Engineer: An exposed tyrosine stands out on the strands of this site, with lysines around the rim. The target is a DUF2116 family Zn-ribbon domain-containing protein from Sphingobacteriaceae: MEKKLCLNCNLPVTGRTDKKFCDDACRSSHHAKLGTADPDYVRQINLRLKRNRKILLSLNPDGKAKVNRKELLARGFDFQCFTGIYKTEKNACYYFCYEMGYLLLEHDYVLLVKKKH

The first template is an 80-residue helical minibinder: GDSSLERELESQVFEVLAEELTKAAKNGDGMRELILDILSQIPDEDMLEMLYDYFREEGDDVVAEIIREYLEELEKRENQ

Predicted complex (target, then binder):
């Protein structure tokens, strides 16, 4: 039996031939996501950024700290989500989730920093 | 640029690295290997010089000497 999956929820679709959605609700949700994807996508990215910031705050209560990459990953840190990058004249590259930053060193070492504002 | 942000960040990095080196220096056996491991992660030679000066002024001659030897090794690689 060939599996046909709903384009919205990814569950098996039952019914005739070229059915692409479970029902009208899934079809509507799918098209709404396409038509308003920017607001929903922005909220998802903001959630990840807030989570990243919270993780950095918990590991860096004093405004500076050294941690391992594995510690960040274990807490669910998303290295691809940041609000800014600051590159120094010496080519050090600091990533920031709002005011909380990190500098990636060799061998899984990460230095945590904070903008003082 | 010479922004106050860059100085602020470098000061924080310096403080963390100085603390890590101080912890490594208390480690008895394997102290030198731990210090060299930390130093190998620092690509900024100016930072290494600042750390050397700091430990020399604090009177921690053992850590300072290890940093100086590491800096001399880096200089030899650049000049050869």
């Amino acid at each position: 039996m060939e599996k046909k999956l709903c384009l919205n929820c990814n569950l098996p679709v039952t019914g005739r031939t070229d059915k692409k959605f479970c029902d009208d609700a899934c079809r509507s949700s799918h098209h709404a996501k396409l038509g308003t994807a920017d607001p929903d996508y922005v909220r998802q990215i903001n959630l990840r950024l807030k989570r990243n910031r919270k993780i950095l705050l918990s590991l860096n209560p004093d405004g500076k700290a050294k941690v391992n990459r594995k510690e960040l990953l274990a807490r669910g840190f998303d290295f691809q989500c940041f609000t800014g990058i600051y590159k120094t004249e010496k080519n050090a590259c600091y990533y920031f989730c709002y005011e909380m930053g990190y500098l990636l060193l060799e061998h899984d070492y990460v230095l945590l920093v904070k903008k003082k504002h | 640029g010479d922004s106050s942000l860059e100085r602020e960040l470098e000061s924080q990095v310096f403080e963390v690295l100085a603390e890590e080196l101080t912890k490594a220096a208390k480690n008895g056996d394997g102290m030198r290997e731990l210090i060299l491991d930390i130093l190998s992660q620092i690509p900024d030679e100016d930072m290494l010089e600042m750390l050397y000066d700091y430990f020399r002024e604090e009177g921690d001659d053992v850590v300072a000497e290890i940093i100086r030897e590491y800096l001399e090794e880096l200089e030899k690689r650049e000049n050869q």

Analyst: Every structure and outcome here is computed, and none has been tested experimentally.

Engineer: Binder Leu5, in the first helix, rests against target Tyr86. What does p.Leu5Met do?

Analyst: Predicted binding is essentially unchanged, so the template stays. Met5 also reaches target Phe96 and Lys115, but binder Glu8 loses its hydrogen bond to the target's Lys116 backbone, perhaps offsetting that gain.

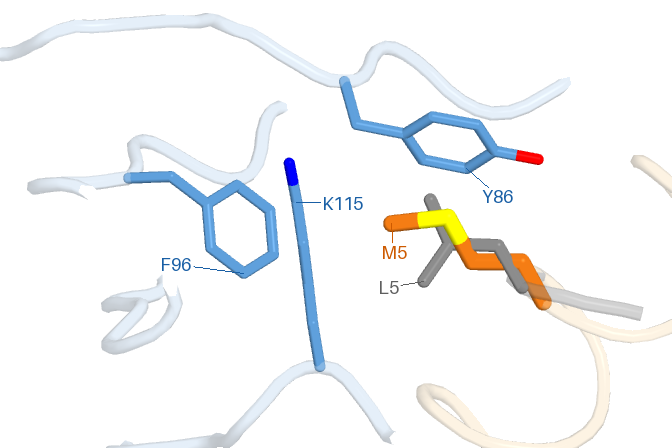
The change p.Leu5Met, with the old side chain gray, the new one orange, and target Tyr86, Phe96 and Lys115 blue. Here and below, any dashes link polar atoms that lie close in one sampled model; some don't hold up in repeat predictions, and the text doesn't count them.

Engineer: Binder Glu8 holds that backbone, and Glu20 lies against target Lys66. What about p.Glu8Lys/p.Glu20Arg?

Analyst: The pair is expected to reduce affinity sharply. Lys8 only grazes target His117, Arg20 puts positive charge beside Lys66, and binder Val16 and Leu17 each lose a contact. Repulsion from the lysine-rich rim is a likely cause.

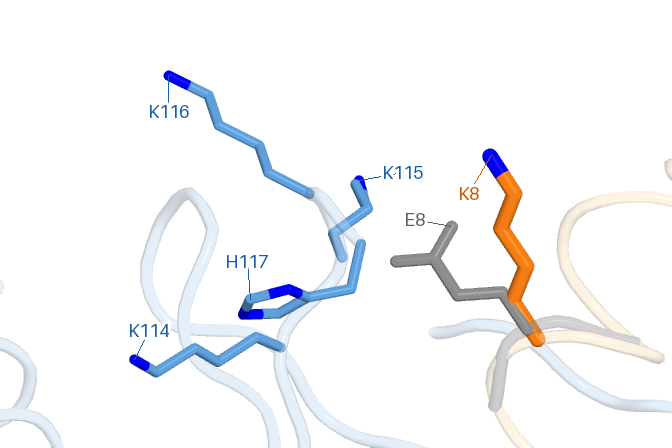
The change p.Glu8Lys near target Lys116 and His117.

Engineer: And p.Leu5Phe/p.Glu10Tyr? The leucine touches target Tyr86, and the glutamate forms a salt bridge with target Lys90.

Analyst: This mutant is predicted to boost binding and becomes the template. Phe5 contacts target Tyr86, Phe96 and Lys115, while Tyr10 hydrogen-bonds to Lys90. A ring plausibly suits that aromatic patch, though either change could be responsible.

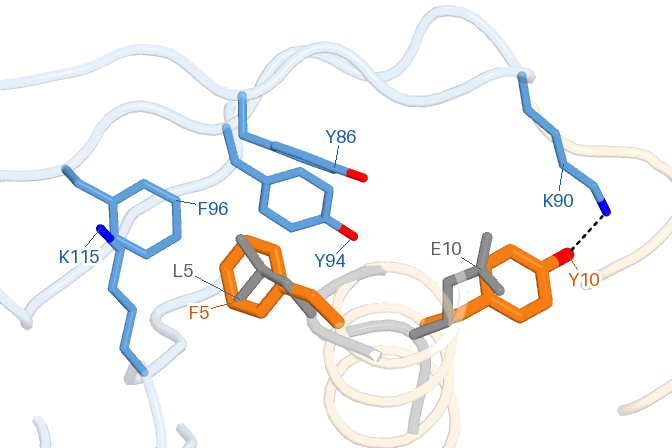
The changes p.Leu5Phe/p.Glu10Tyr among target Tyr86, Lys90, Phe96 and Lys115.

Engineer: Binder Gln12 touches target Val113 and hydrogen-bonds to the Lys114 backbone, while Ser40, in the binder's second helix, skims target Glu106 and His107. How does p.Gln12Met/p.Ser40Glu fare?

Analyst: Expected affinity stays about level, and neither change is kept. Met12 lies against target Lys64 and Val113 without the hydrogen bond, and Glu40 remains peripheral. Binder Leu9 loses target Phe96, so gains and losses may cancel.

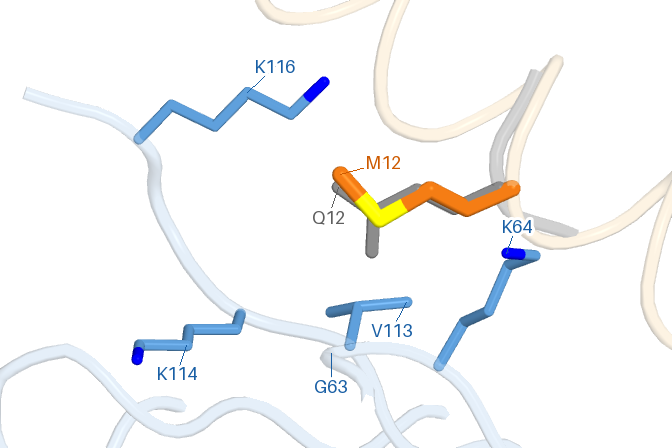
The change p.Gln12Met beside target Lys64, Val113 and Lys114.

Engineer: Midway along the first helix, binder Val13 touches target Tyr94 and Leu111, and binder Leu17 also meets Leu111. What follows from p.Val13Met/p.Leu17Phe?

Analyst: Together they are expected to enhance affinity, and both enter the template. Met13 keeps only Leu111, and Phe17 just brushes target Lys66 and Leu105, which explains little. The benefit may be indirect: although some contacts disappear, Lys66 gains a salt bridge with binder Glu20 and a hydrogen bond with binder Gln41.

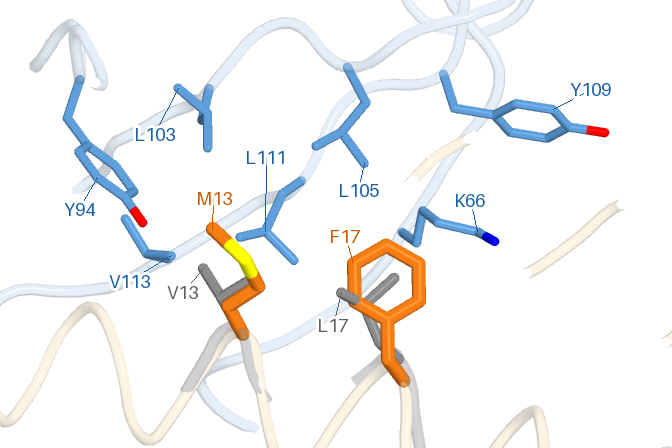
The changes p.Val13Met/p.Leu17Phe facing target Lys66, Tyr94, Leu105 and Leu111.

Engineer: Binder Phe5 covers the aromatic patch, and Gln41, in the second helix, contacts target Lys66 and Tyr109. What of p.Phe5Ile/p.Gln41Arg?

Analyst: They are predicted to diminish binding greatly. Ile5 misses target Phe96, and Arg41 keeps Tyr109 but loses the Lys66 hydrogen bond. Shorter reach and added positive charge could both contribute.

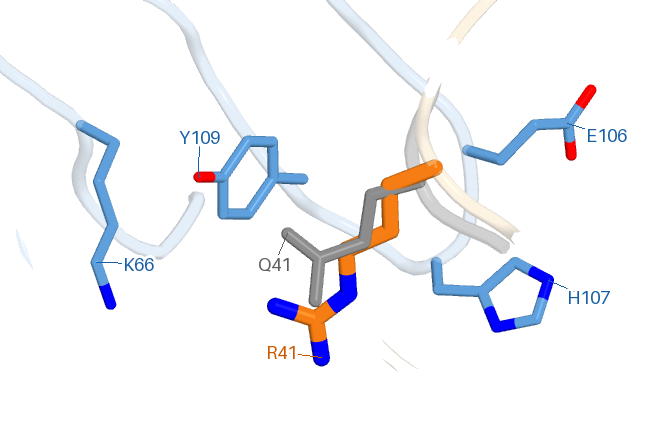
The change p.Gln41Arg near target Lys66 and Tyr109.

Engineer: Suppose p.Gln12Met comes alone, replacing the glutamine that contacts target Val113 and the Lys114 backbone?

Analyst: On this template it is predicted to boost binding, and it is carried forward. Met12 spans target Val113 and Lys64, suggesting that nonpolar contact can outweigh the hydrogen bond. The earlier tie may reflect Glu40 or the different template.

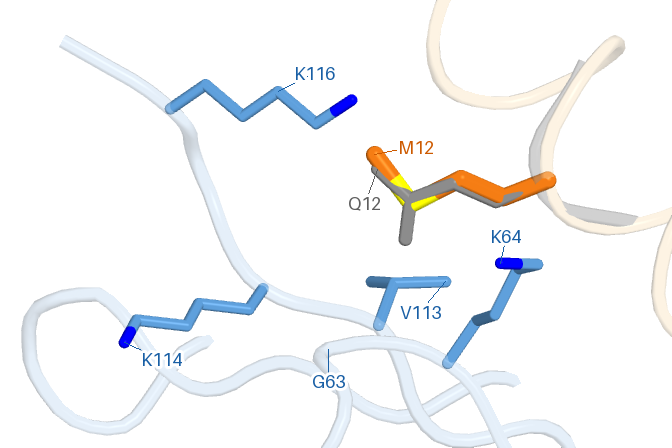
The change p.Gln12Met with target Lys64, Val113 and Lys114.

Engineer: Binder Leu9 nestles among target Tyr86, Tyr94 and Val113, a helical turn from Phe5 on the aromatic patch. What happens with p.Phe5Met/p.Leu9Glu?

Analyst: This mutant is expected to reduce affinity severely. Its placement on the target is too uncertain to describe contacts. Burying a carboxylate among nonpolar groups is a plausible cause, but the two changes are not separated.

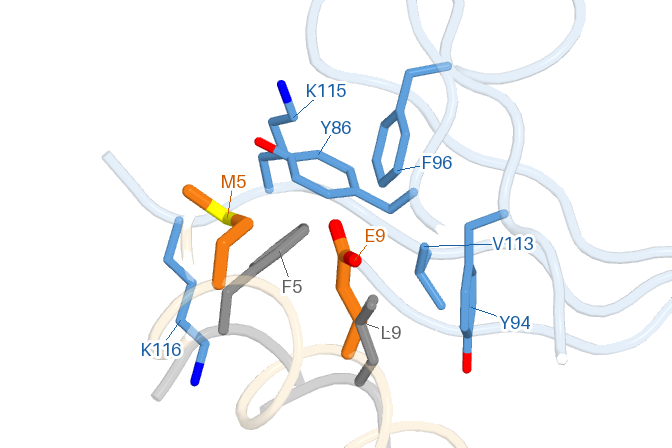
The changes p.Phe5Met/p.Leu9Glu with target Tyr86, Tyr94, Phe96 and Val113.

Engineer: Consider p.Glu6Thr/p.Glu15Asp/p.Val16Gln. Binder Glu6 hydrogen-bonds to target Tyr86 and the Glu89 backbone, Glu15 pairs with target Lys64, and Val16 touches target Lys64, Ala65 and Leu111.

Analyst: The trio is predicted to diminish binding markedly. Thr6 loses both hydrogen bonds, Asp15 the salt bridge, and Gln16 the Ala65 contact. Shorter side chains and a polar replacement for valine apparently cost more than new contacts repay, including binder Glu19 pairing with Lys64.

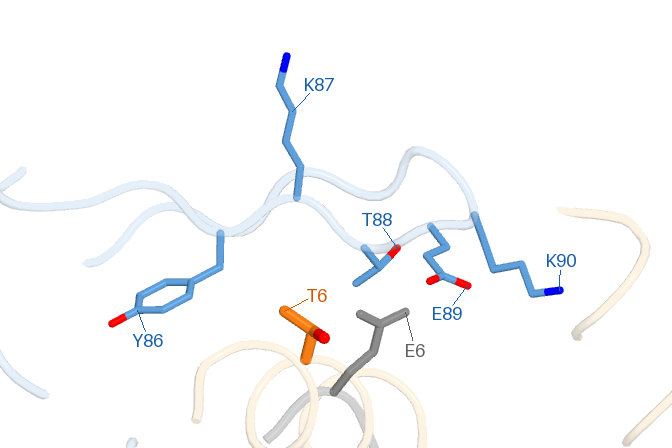
The change p.Glu6Thr beside target Tyr86, Thr88 and Glu89.

Engineer: In the binder's opening loop, Asp2 hydrogen-bonds through its backbone to target Tyr86. Phe5 sits on the aromatic patch, and Met13 on target Leu111. How about p.Asp2Pro/p.Phe5Leu/p.Met13Glu?

Analyst: That combination is expected to reduce affinity. Pro2 keeps the backbone bond, Leu5 loses target Phe96, and Glu13 hydrogen-bonds to target Tyr94 while still touching Leu111. The new bond may not repay stripping water from a charge.

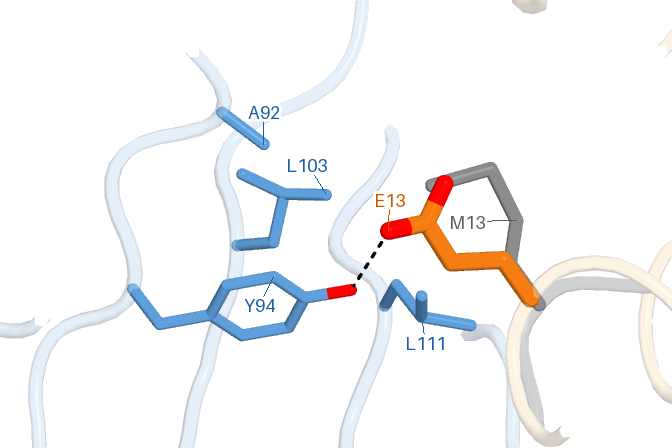
The change p.Met13Glu near target Tyr94, Leu103 and Leu111.

Engineer: Binder Glu15 pairs with target Lys64, and Gln41 contacts target Lys66 and Tyr109. Where does p.Glu15Asp/p.Gln41His land?

Analyst: It is predicted to diminish binding. Asp15 retains the salt bridge, and His41 hydrogen-bonds to target Tyr109 and the Glu106 backbone. However, Lys66 loses both binder position 41 and Phe17, which may matter more.

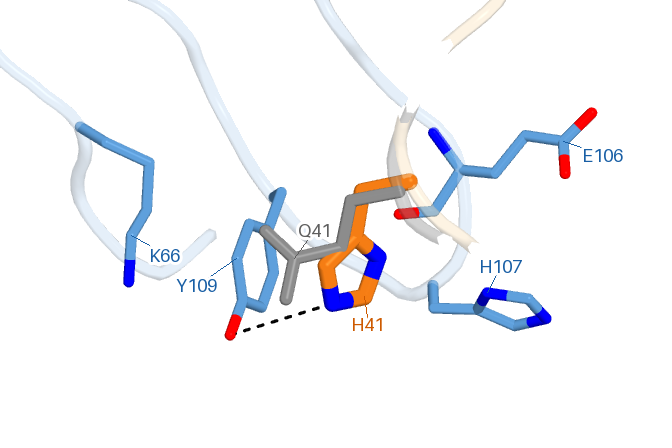
The change p.Gln41His among target Lys66, Glu106, His107 and Tyr109.

Engineer: What about p.Asp2Pro/p.Phe5Leu/p.Met12Gln? The old residues meet target Tyr86, the aromatic patch, and Lys64 with Val113, respectively.

Analyst: Predicted affinity hardly moves, so the template stands. Pro2 loses the backbone bond and Leu5 loses target Phe96, but Gln12 regains the target's Lys114 backbone. Other gains, including binder Leu9 reaching Phe96, may compensate. The tie also points toward Glu13 as the liability in the earlier mutant with Pro2 and Leu5.

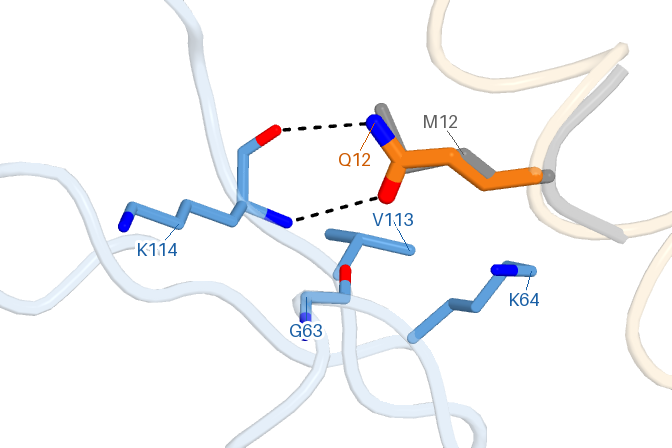
The change p.Met12Gln beside target Lys64, Val113 and Lys114.

Engineer: Binder Asp2 has its backbone bond to target Tyr86, whereas Arg7 in the first helix and Ile42 in a loop make no lasting target contact. What does p.Asp2Pro/p.Arg7Lys/p.Ile42Val give?

Analyst: It is expected to enhance affinity and becomes the template. Pro2 leans on target Glu89, and binder Ser3 now hydrogen-bonds to Tyr86. Lys7 and Val42 stay off the interface. Proline may steady the start of the helix, but no single change can take the credit.

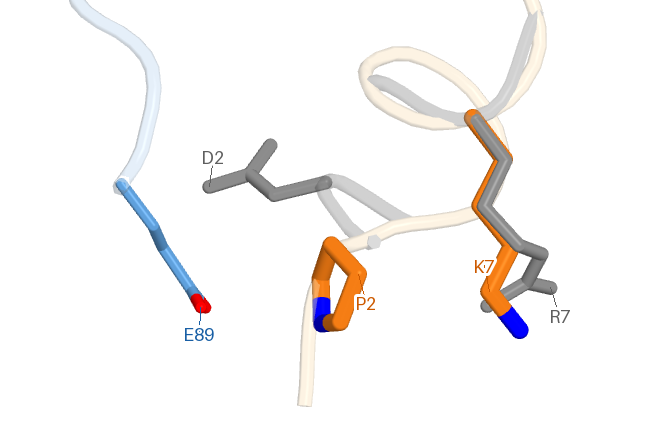
The changes p.Asp2Pro/p.Arg7Lys with target Glu89, the old binder overlaid on the new pose.

Engineer: Binder Glu8 now only skims target Lys116, and Glu20 forms a salt bridge with target Lys66. And p.Glu8Asn/p.Glu20Ser?

Analyst: These are predicted to diminish binding substantially. Asn8 has no stable contact, and Ser20 scarcely reaches Lys66. Losing the salt bridge and two negative charges near the lysines probably hurts.

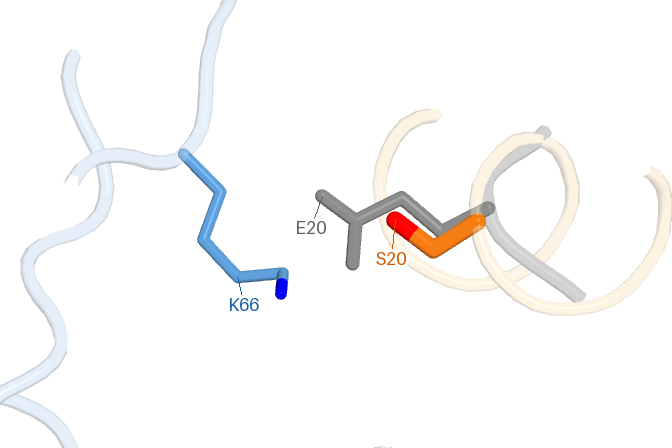
The change p.Glu20Ser opposite target Lys66.

Engineer: Binder Val16 sits against target Lys64, Ala65 and Leu111, while loop residue Asp44 grazes target Lys90. How does p.Val16Tyr/p.Asp44Asn compare?

Analyst: It is expected to reduce affinity drastically, and no reliable bound arrangement emerges. Tyrosine may be too large for the valine's space, though the lost charge could also matter.

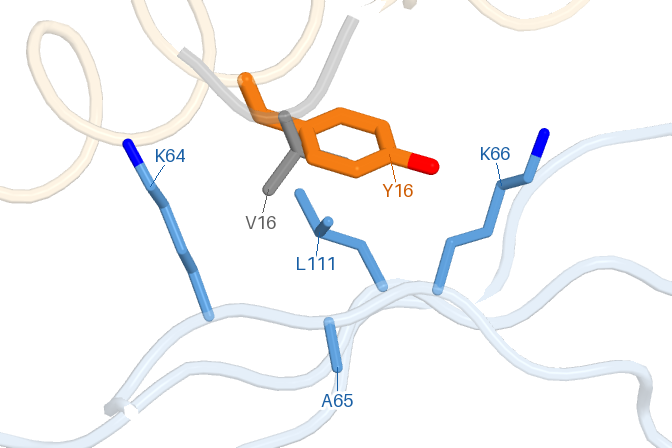
The change p.Val16Tyr with target Lys64, Ala65, Lys66 and Leu111.

Engineer: Binder Phe5 touches target Tyr86, Phe96 and Lys115, and Glu6 hydrogen-bonds to Tyr86 close to the target's acidic Glu89. What comes of p.Phe5Lys/p.Glu6Gln?

Analyst: The mutant is predicted to diminish binding steeply. Lys5 loses Phe96 and brings like charge near Lys115. Gln6 removes the charge conflict with Glu89 but drops the Tyr86 hydrogen bond, so any relief seems outweighed.

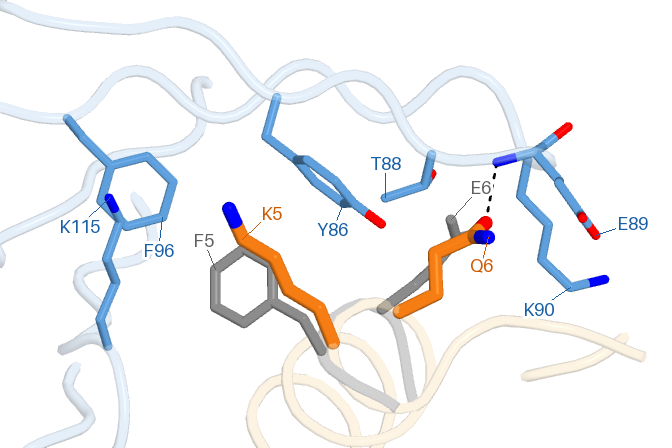
The changes p.Phe5Lys/p.Glu6Gln among target Tyr86, Glu89, Phe96 and Lys115.

Engineer: Which design comes out best overall?

Analyst: The template carrying p.Asp2Pro/p.Leu5Phe/p.Arg7Lys/p.Glu10Tyr/p.Gln12Met/p.Val13Met/p.Leu17Phe/p.Ile42Val, which is expected to enhance affinity greatly over the start and has a confidently modelled interface: GPSSFEKELYSMMFEVFAEELTKAAKNGDGMRELILDILSQVPDEDMLEMLYDYFREEGDDVVAEIIREYLEELEKRENQ

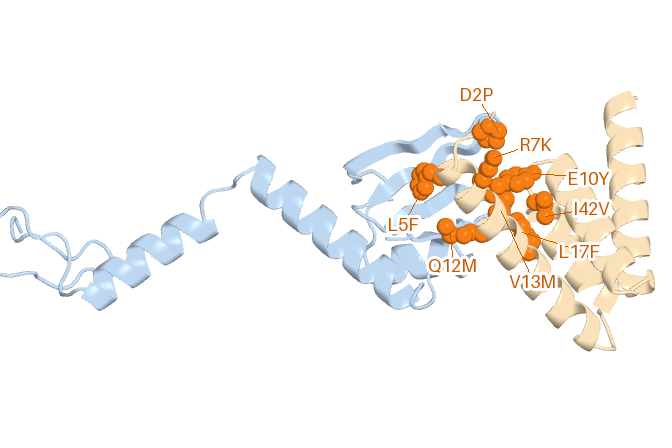
The final complex, with the target pale blue, the binder pale orange, and side chains that differ from the start as orange spheres.

Engineer: So what does this target want from a binder?

Analyst: The predictions favor a helix with a nonpolar face along the target's strands. On the binder, that means phenylalanine at 5 for the aromatic patch, though leucine can be tolerated, leucine at 9, methionines at 12 and 13, a compact valine at 16 and phenylalanine at 17. Among the kept changes, only Met12 shows its predicted benefit in isolation.

Around that face, they favor binder Ser3 and Glu6 hydrogen-bonding to target Tyr86, Gln41 hydrogen-bonding to target Lys66, and Glu15, Glu20 and Asp46 pairing with target Lys64, Lys66 and Lys90, respectively. Judging from combined changes, they disfavor positive charge facing the lysines, acids at 9 or 13, a bulky ring at 16, and polar side chains too short to reach their partners.